A helical surface that mixes alanines and larger nonpolar residues with acidic and basic side chains poses a chemical problem: a binder has to cover the greasy patches without stranding charged or polar groups away from water. The target here, a coiled coil domain-containing protein from Gammaproteobacteria, presented such a surface to an 89-residue minibinder. Nothing below was measured; every structure and every effect on binding is a computed prediction.

Target sequence: MSERQKHVDTMKAKIDEWNNDINEIEKKAKNASSDLNEEYQSQIGALKKQRDEAFVKLEEIQNTTDSAWQDVKSGAEDAWDAISHAFSSAKEKLFDKTGSK

Starting binder: NKEEDKIRLKELKKKKKRLKKELKKAIEEQKEFVEEFLSDSDDGPSPEDVKKFFKVLQEGITEILDILFQIVRVSDEIEEVEIELELEQ

Modelled complex:
């Protein structure tokens, strides 16, 4: 398995994690107040669109030239890490503190 | 035309350098926004806070992905122009 393919496979796995995080946000939104749930449902649709766009971009990176791959690989990894952190944080932060009081 | 290709190559390399800087900046801004939001709330988010958080998040992700794609395109174009210049020698 090539070095590029290993990086691309890791990024594909991160998209699956984003999908799981989106699903968990959707489940937790059911337990929020009706105003808060409505806002989460509006945002879930947009997040799914972003996930689909990320997948399309990843396929383009997979099929690009070796020169372009070398130019983007570290930036793509950093981007995927930041996006993954943002989804994970949204899942955990936006719900956990509202129930304590 | 060789001279036009040299000018185009110089412009593409400048664009690539700028795009790489913009990518790093966009990624860092996204990280800072998320960390600021996560550190800030003892009371839980209002619907307005949720809307703002996800809107800024989505705009940041869109910007990051768009810049990344532009770098791919520019890198491919640079290689094409470099090949053409070699063939013109």
């Amino acid at each position: 398995m090539s070095e590029r393919q290993k990086h691309v496979d890791t990024m594909k796995a991160k998209i699956d994690e984003w999908n799981n995080d989106i699903n968990e946000i959707e489940k937790k939104a059911k337990n929020a107040s009706s105003d808060l749930n409505e806002e989460y449902q509006s945002q879930i649709g947009a997040l799914k669109k972003q996930r689909d766009e990320a997948f399309v971009k990843l396929e383009e990176i997979q099929n690009t030239t070796d020169s372009a791959w070398q130019d983007v690989k570290s930036g793509a990894e950093d981007a995927w890490d930041a996006i993954s952190h943002a989804f994970s944080s949204a899942k955990e932060k936006l719900f956990d503190k509202t129930g304590s009081k | 035309n060789k001279e036009e290709d040299k000018i185009r190559l110089k412009e593409l390399k400048k664009k690539k350098k700028r795009l790489k800087k913009e990518l790093k900046k966009a990624i860092e801004e996204q990280k800072e926004f998320v960390e600021e939001f996560l550190s800030d709330s003892d009371d839980g988010p209002s619907p307005e806070d949720v809307k703002k958080f996800f809107k800024v998040l989505q705009e940041g992700i869109t910007e990051i992905l768009d810049i990344l794609f532009q770098i791919v395109r520019v890198s491919d174009e640079i290689e094409e122009v470099e090949i053409e210049l070699e063939l013109e020698q």

The binder lay against the target with two helices joined by a loop. At each step, a script applied a set of swaps to the incumbent, the most favorably predicted design up to that point, and the two were compared. Below, target residues are labelled as such, and all other residues and all swaps belong to the binder.

## Step 1: K31I/I61T

From what the model said, K31I/I61T likely had no effect on binding, and the starting design remained the incumbent. I31, in the first helix, rested on target A82 as the lysine had. T61, in the second, kept target Q50 and I83 but no longer reached target F87, while L65 gained target I83. A small, partly polar residue seemed tolerable at 61.

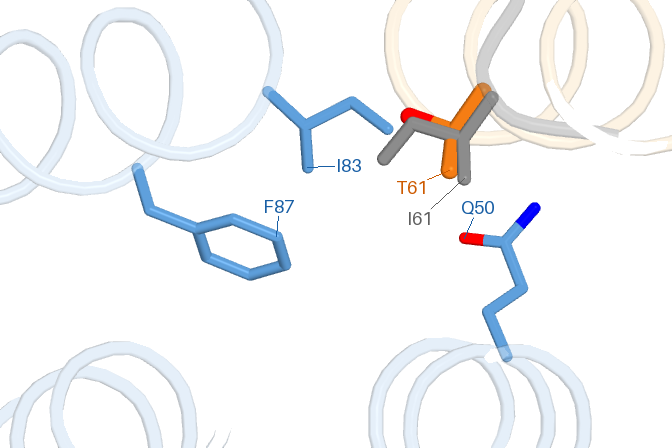
I61T beside target Q50, I83 and F87, with the old side chain gray, the new one orange and target residues blue. Each close-up shows one of several predicted models, with close polar atoms joined by dashes; the text follows the consensus of the predictions, so the two can differ.

## Step 2: L23H/I61R

L23H/I61R was likely a setback and was dropped. H23 still covered target G75 from the first helix. R61 hydrogen-bonded to target Q50 and touched target I83 but lost target F87. Threonine had lost that same contact without evident cost, so a long, charged side chain in a largely nonpolar spot was a more plausible cause, although L23H may have contributed.

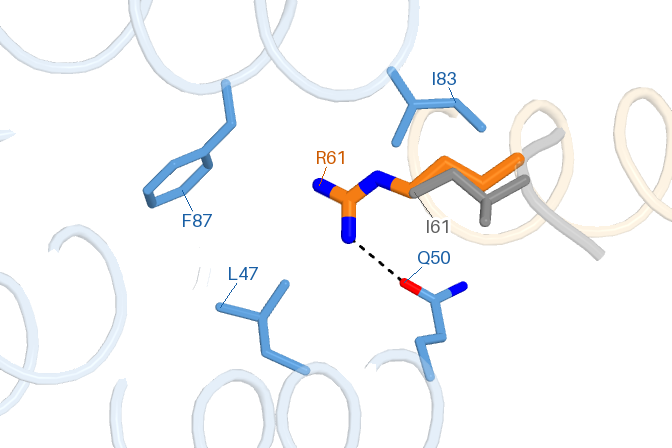
I61R with target L47, Q50, I83 and F87.

## Step 3: F53V/I64E/E79D

Taken as a set, F53V/I64E/E79D appeared binding-neutral in the model and was not kept. Along the second helix, V53 retained target A90 and added target L94, which F37 and F54 lost. E64 still lay against target A79, and D79 hydrogen-bonded to target S67 as well as T65. Gains and losses may have cancelled.

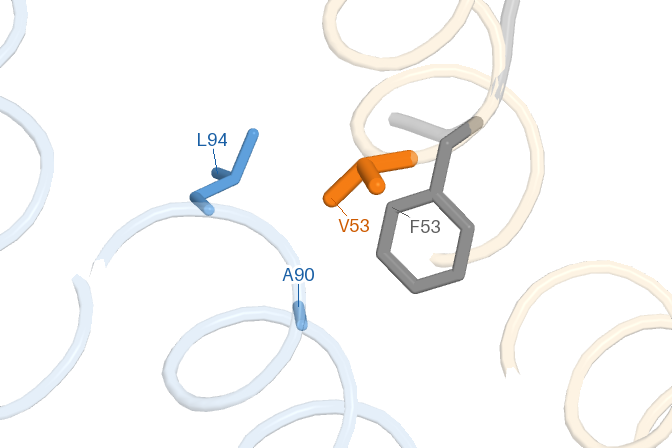
F53V near target A90 and L94, with the old binder laid onto the new pose.

## Step 4: P47D/V72I

In the P47D/V72I variant, predicted binding was about as strong as in the incumbent, which stayed. D47, early in the second helix, touched target L36 as proline had. I72 kept target V72 and traded target T64 for target I61, so the extra carbon apparently relocated a contact to little advantage.

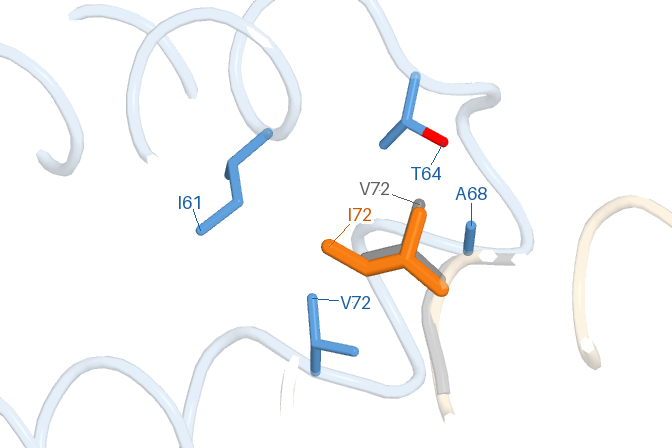
V72I among target I61, T64, A68 and V72.

## Step 5: S41D/V72Q

According to the model, S41D/V72Q likely left binding unchanged, and it was set aside. Loop residue 41 lost its backbone hydrogen bond to target K97, while D40 formed one to target K93. Q72 left target V72, stayed against target T64 and hydrogen-bonded to the backbone of target E60. Position 72 thus seemed to accept polar and nonpolar side chains alike.

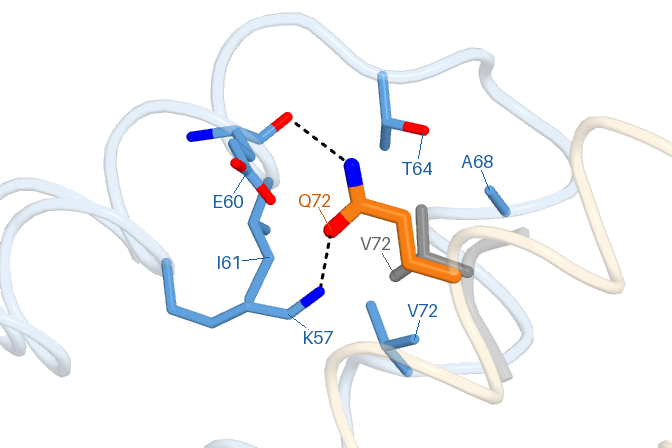
V72Q with target K57, E60, I61, T64, A68 and V72.

## Step 6: G44L/I61Q/I64W

G44L/I61Q/I64W was likely a major setback and was discarded. Loop residue 44 only grazed the target before and after. Q61, like arginine, hydrogen-bonded to target Q50 and lost target F87. W64 spread from target A79 onto target A82 and I83, but F54 lost target Y40 and L65 lost target A54. A long polar residue beside a bulky ring may have disturbed the seating of the helix.

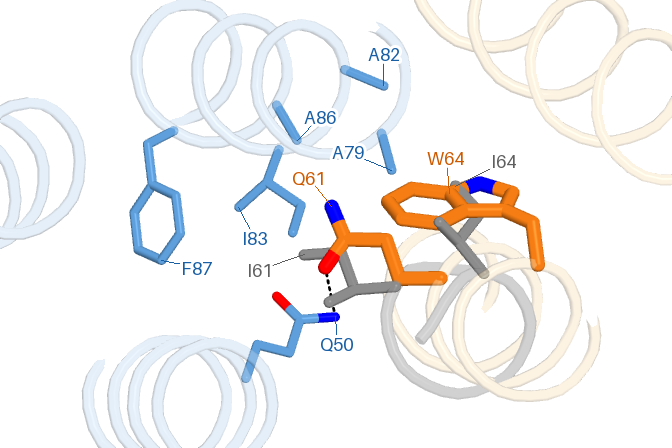
I61Q and I64W with target Q50, A79, A82, I83, A86 and F87.

## Step 7: S41A/F54L

As a pair, S41A/F54L appeared to favor binding in the prediction, and it became the incumbent. A41 gave up the backbone hydrogen bond to target K97. L54 kept target Q43 and L94 but released target Y40 and L47. Nearby, V50 gained target F95, and K51 gained target Y40 and a salt bridge to target E39. The smaller leucine may have let this end of the helix settle, though neither swap was tested alone.

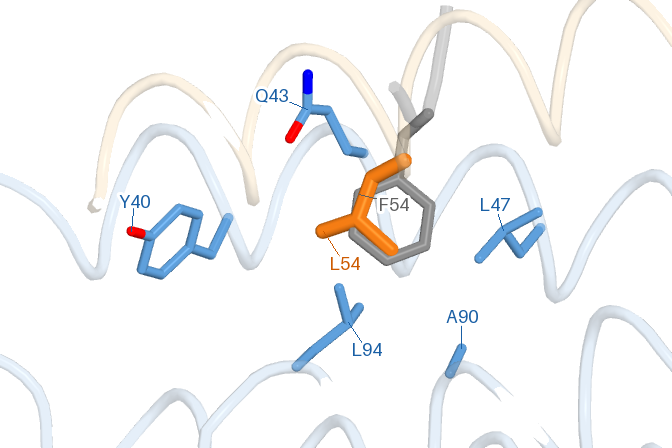
F54L among target Y40, Q43, L47, A90 and L94.

## Step 8: I64V/S75Q

In the I64V/S75Q variant, predicted binding was far weaker than in the incumbent, so neither swap was kept. V64 preserved the contact with target A79. Late in the second helix, S75 had sat against target A68 and D71 and hydrogen-bonded to the aspartate; Q75 left it and bonded to target S67. Farther away, V50 lost target F95. Glutamine may have been too long for the serine's niche.

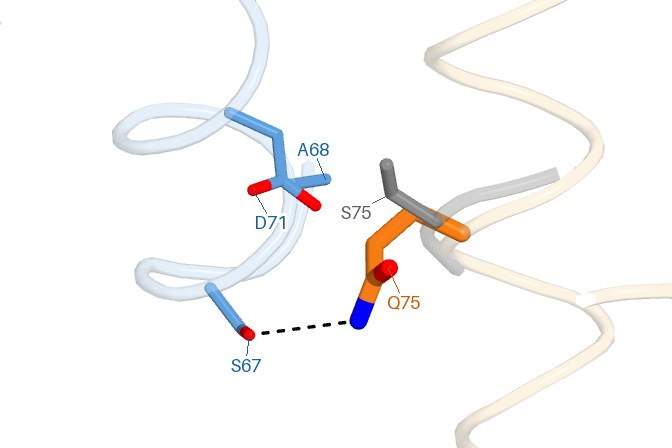
S75Q beside target S67, A68 and D71.

## Step 9: P47I/V50L/L54V

The model indicated that P47I/V50L/L54V likely diminished binding, and the incumbent stood. I47 kept target L36 but lost the backbone hydrogen bond that residue 47 had by then formed with target Y40. L50 exchanged target F95 for I25, and V54 exchanged target L94 for L47. All the new side chains were nonpolar, which suggested that shape mattered here as well as greasiness.

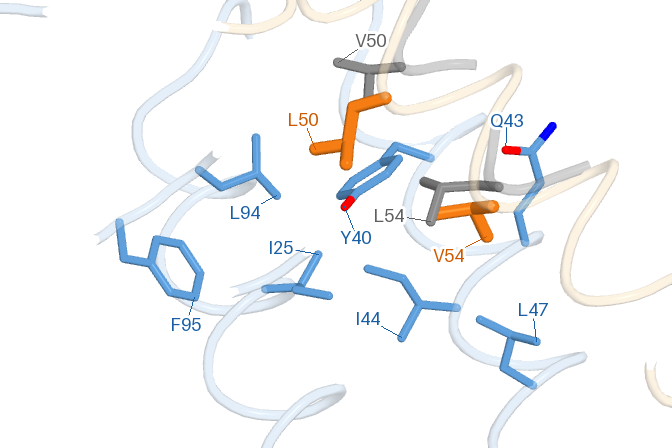
V50L and L54V with target I25, Y40, Q43, I44, L47, L94 and F95.

## Step 10: Q58A/F69Q

Q58A/F69Q was likely an improvement and was carried forward with S41A/F54L. Midway along the second helix, A58 kept target A46 and let go of target Q50. F69 had lain against target K57 and E60; Q69 stayed against the lysine and hydrogen-bonded to the glutamate. An amide plausibly suited these charged neighbors better than a phenyl ring, but the swaps' shares could not be separated.

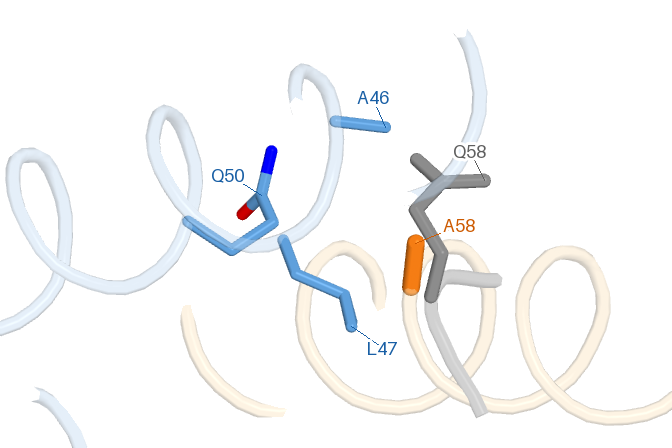
Q58A with target A46, L47 and Q50.

## Step 11: K16Y/S75G

Taken together, K16Y/S75G appeared to disfavor binding in the model and was rejected. Both positions faced target D71. In the first helix, Y16 offered it a neutral hydrogen bond in place of lysine's salt bridge. G75 lost serine's hydrogen bond and only brushed target A68. Poorer pairing of the aspartate was a plausible cause.

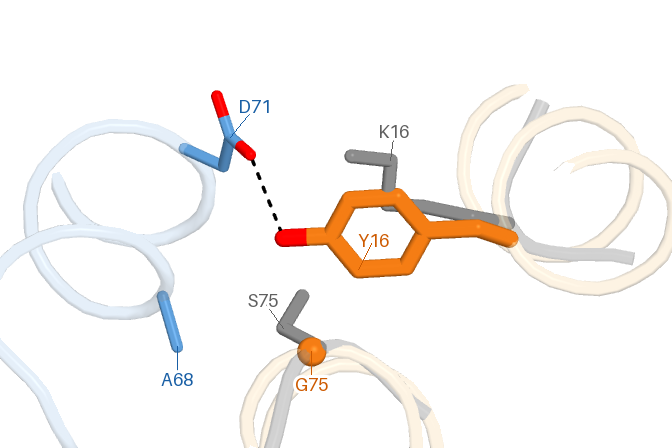
K16Y and S75G near target A68 and D71.

## Step 12: A58L/I61H

With A58L/I61H, the computed bond with the target was much weaker than in the incumbent, which was retained. L58 extended from target A46 to target L47 and Q50, and H61 kept isoleucine's partners, target Q50, I83 and F87. These contacts did not explain the drop. Crowding or burial of the polar ring might have, since L57 lost target L47 and E35 lost its hydrogen bond to target H85.

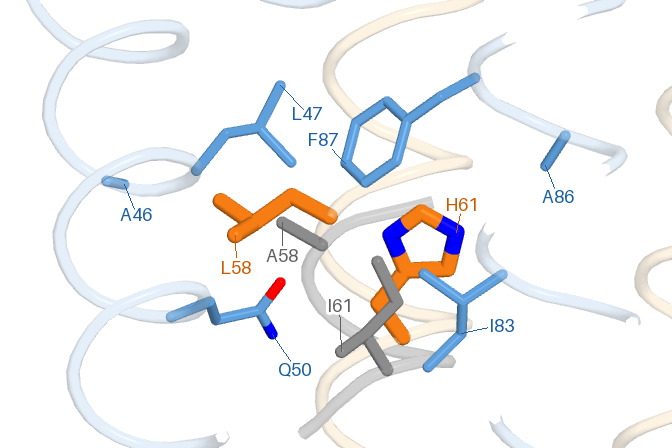
I61H and A58L with target A46, L47, Q50, I83, A86 and F87.

## Step 13: K16Y/P45R

From what the model said, K16Y/P45R likely diminished binding greatly, and it was not adopted. In the loop, R45 left proline's partner, target L94, and hydrogen-bonded to the backbone of target K93. Y16 again replaced a salt bridge to target D71 with a hydrogen bond, and this time K20 lost its salt bridge and S75 its hydrogen bond there too. This again implicated the aspartate, though losing the proline may also have mattered.

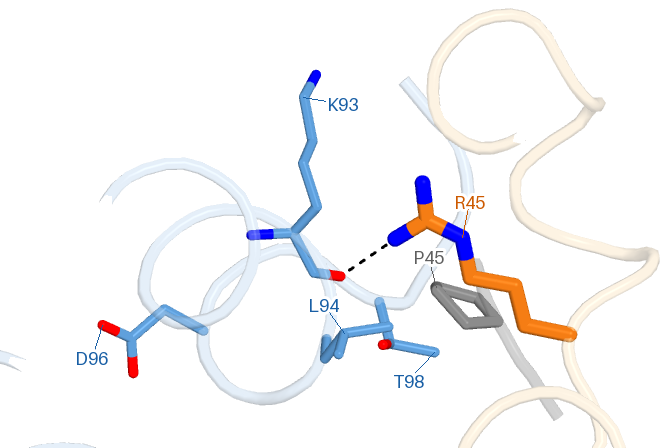
P45R near target K93, L94, D96 and T98.

## Step 14: Q30L/K55R/D76E

Q30L/K55R/D76E was likely an improvement, and these swaps joined the incumbent. Q30, in the first helix, had only skimmed the target, whereas L30 settled against target A82 and I83. Residue 55 remained at the fringe of target Q43. Late in the second helix, E76 kept the hydrogen bond to target T64 but not that to target T65. New nonpolar burial at 30 was the simplest explanation, although no variant isolated it.

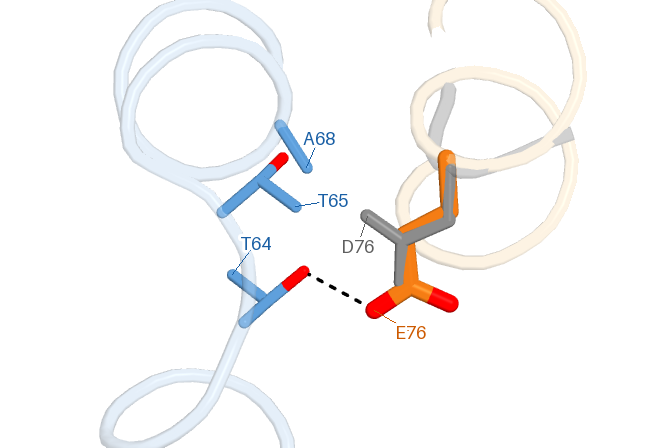
D76E beside target T64, T65 and A68.

## Step 15: V50F/E76Y

In combination, V50F/E76Y appeared to disfavor modelled binding and was dropped. F50, like leucine before it, reached target I25 and lost target F95, while F37 and P45 shifted from target L94 to K93. Y76 leaned on target T65 without the hydrogen bond to target T64. Either excess bulk at 50 or the missing bond could have been responsible.

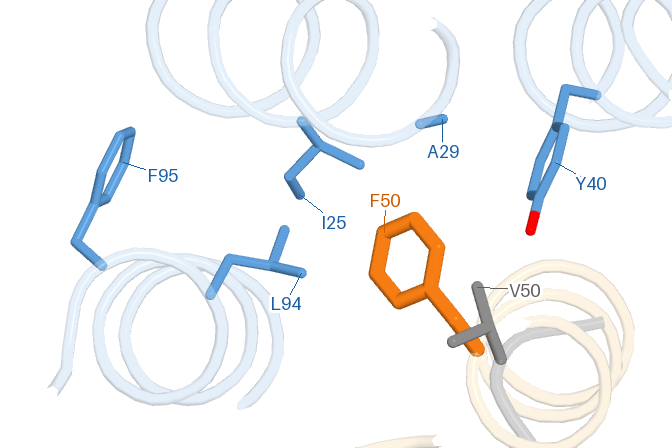
V50F among target I25, A29, Y40, L94 and F95.

## Step 16: L30D/L38M/L54Q

In the L30D/L38M/L54Q variant, predicted binding was far weaker than in the incumbent, and the swaps were discarded. D30 lost leucine's close fit against target A82 and I83. Q54 lost target L94 and scarcely met target Q43. M38, in the first helix, kept target S89 and K93 and added target E92. Replacing the leucines at 30 and 54 with polar residues probably uncovered nonpolar target surface.

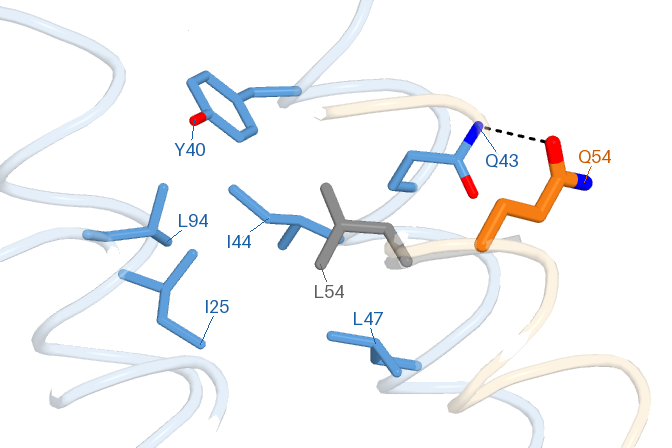
L54Q with target I25, Y40, Q43, I44, L47 and L94.

## Step 17: D43G/E79D

By the model's account, D43G/E79D likely had no effect on binding, so the incumbent stayed. Loop residue 43 hovered near target G99 in both forms. As in step 3, D79 hydrogen-bonded to target S67 as well as T65 with no evident net gain, perhaps because water competes for such bonds at an interface's edge.

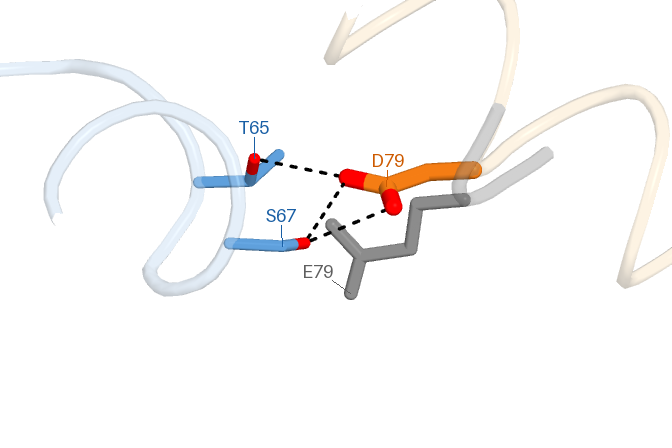
E79D with target T65 and S67.

## Step 18: D43E/R73V

D43E/R73V was likely a wash and was not kept. E43 made only glancing contact with target T98. V73, in the second helix, gave up arginine's salt bridge to target E60, and Q69 lost its hydrogen bond to the same glutamate. These pairings therefore seemed dispensable, which weakened the case for that hydrogen bond as the source of the gain in step 10.

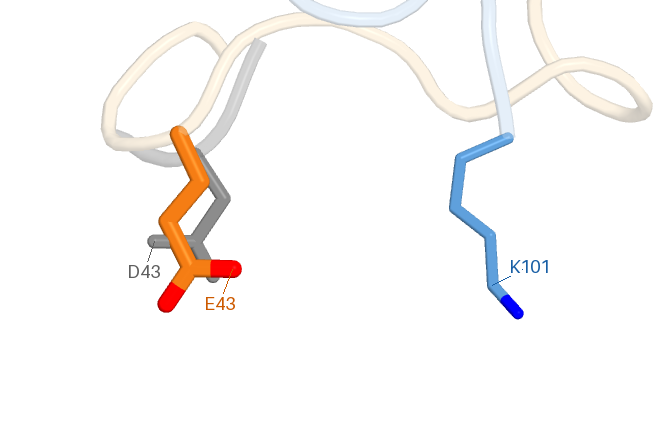
D43E near target K101.

## The resulting design

The best design overall was the incumbent from step 14, carrying Q30L/S41A/F54L/K55R/Q58A/F69Q/D76E. Its interface was modelled with confidence, and it was predicted to bind far better than the starting design.

Final binder: NKEEDKIRLKELKKKKKRLKKELKKAIEELKEFVEEFLSDADDGPSPEDVKKFLRVLAEGITEILDILQQIVRVSEEIEEVEIELELEQ

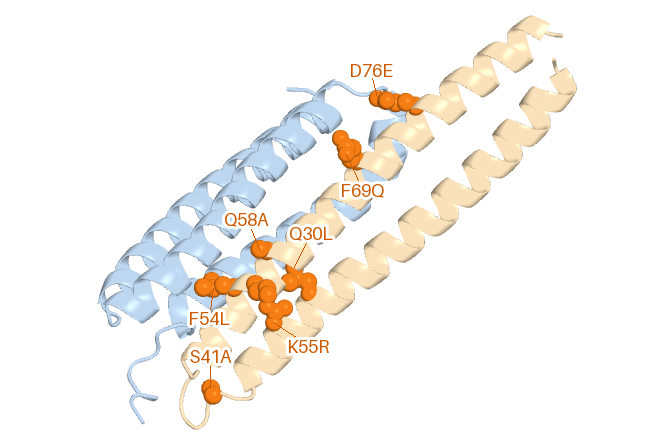
The whole final complex, with the target pale blue, the binder pale orange and side chains that differ from the start as orange spheres.

## What the predictions favored

The predictions favored a well-fitted nonpolar core, though swaps always came in groups and each positional preference remained an inference. The favored set had leucine at binder 30 against target A82 and I83, valine at 50 against target Y40, L94 and F95, leucine at 54 against target Q43 and L94, and alanine at 58 against target A46. Isoleucine suited 61, against target I83 and F87, with threonine tolerated. Unchanged L57, L65 and L68 continued this stripe.

Among polar contacts, the predictions favored lysines at binder 16 and 20 and serine at 75 around target D71, with an acidic residue at 76 bonded to target T64. Glutamine at 69 accompanied a predicted gain, while 43, 72, 73 and 79 accepted the alternatives tried.

Designs were predicted to bind less well when they carried larger residues at 50 or 58, valine or glutamine at 54, aspartate at 30, or arginine, glutamine or histidine at 61, or when they stripped target D71 of its partners. Added bulk and extra hydrogen bonds gave no dependable predicted benefit without a matching fit.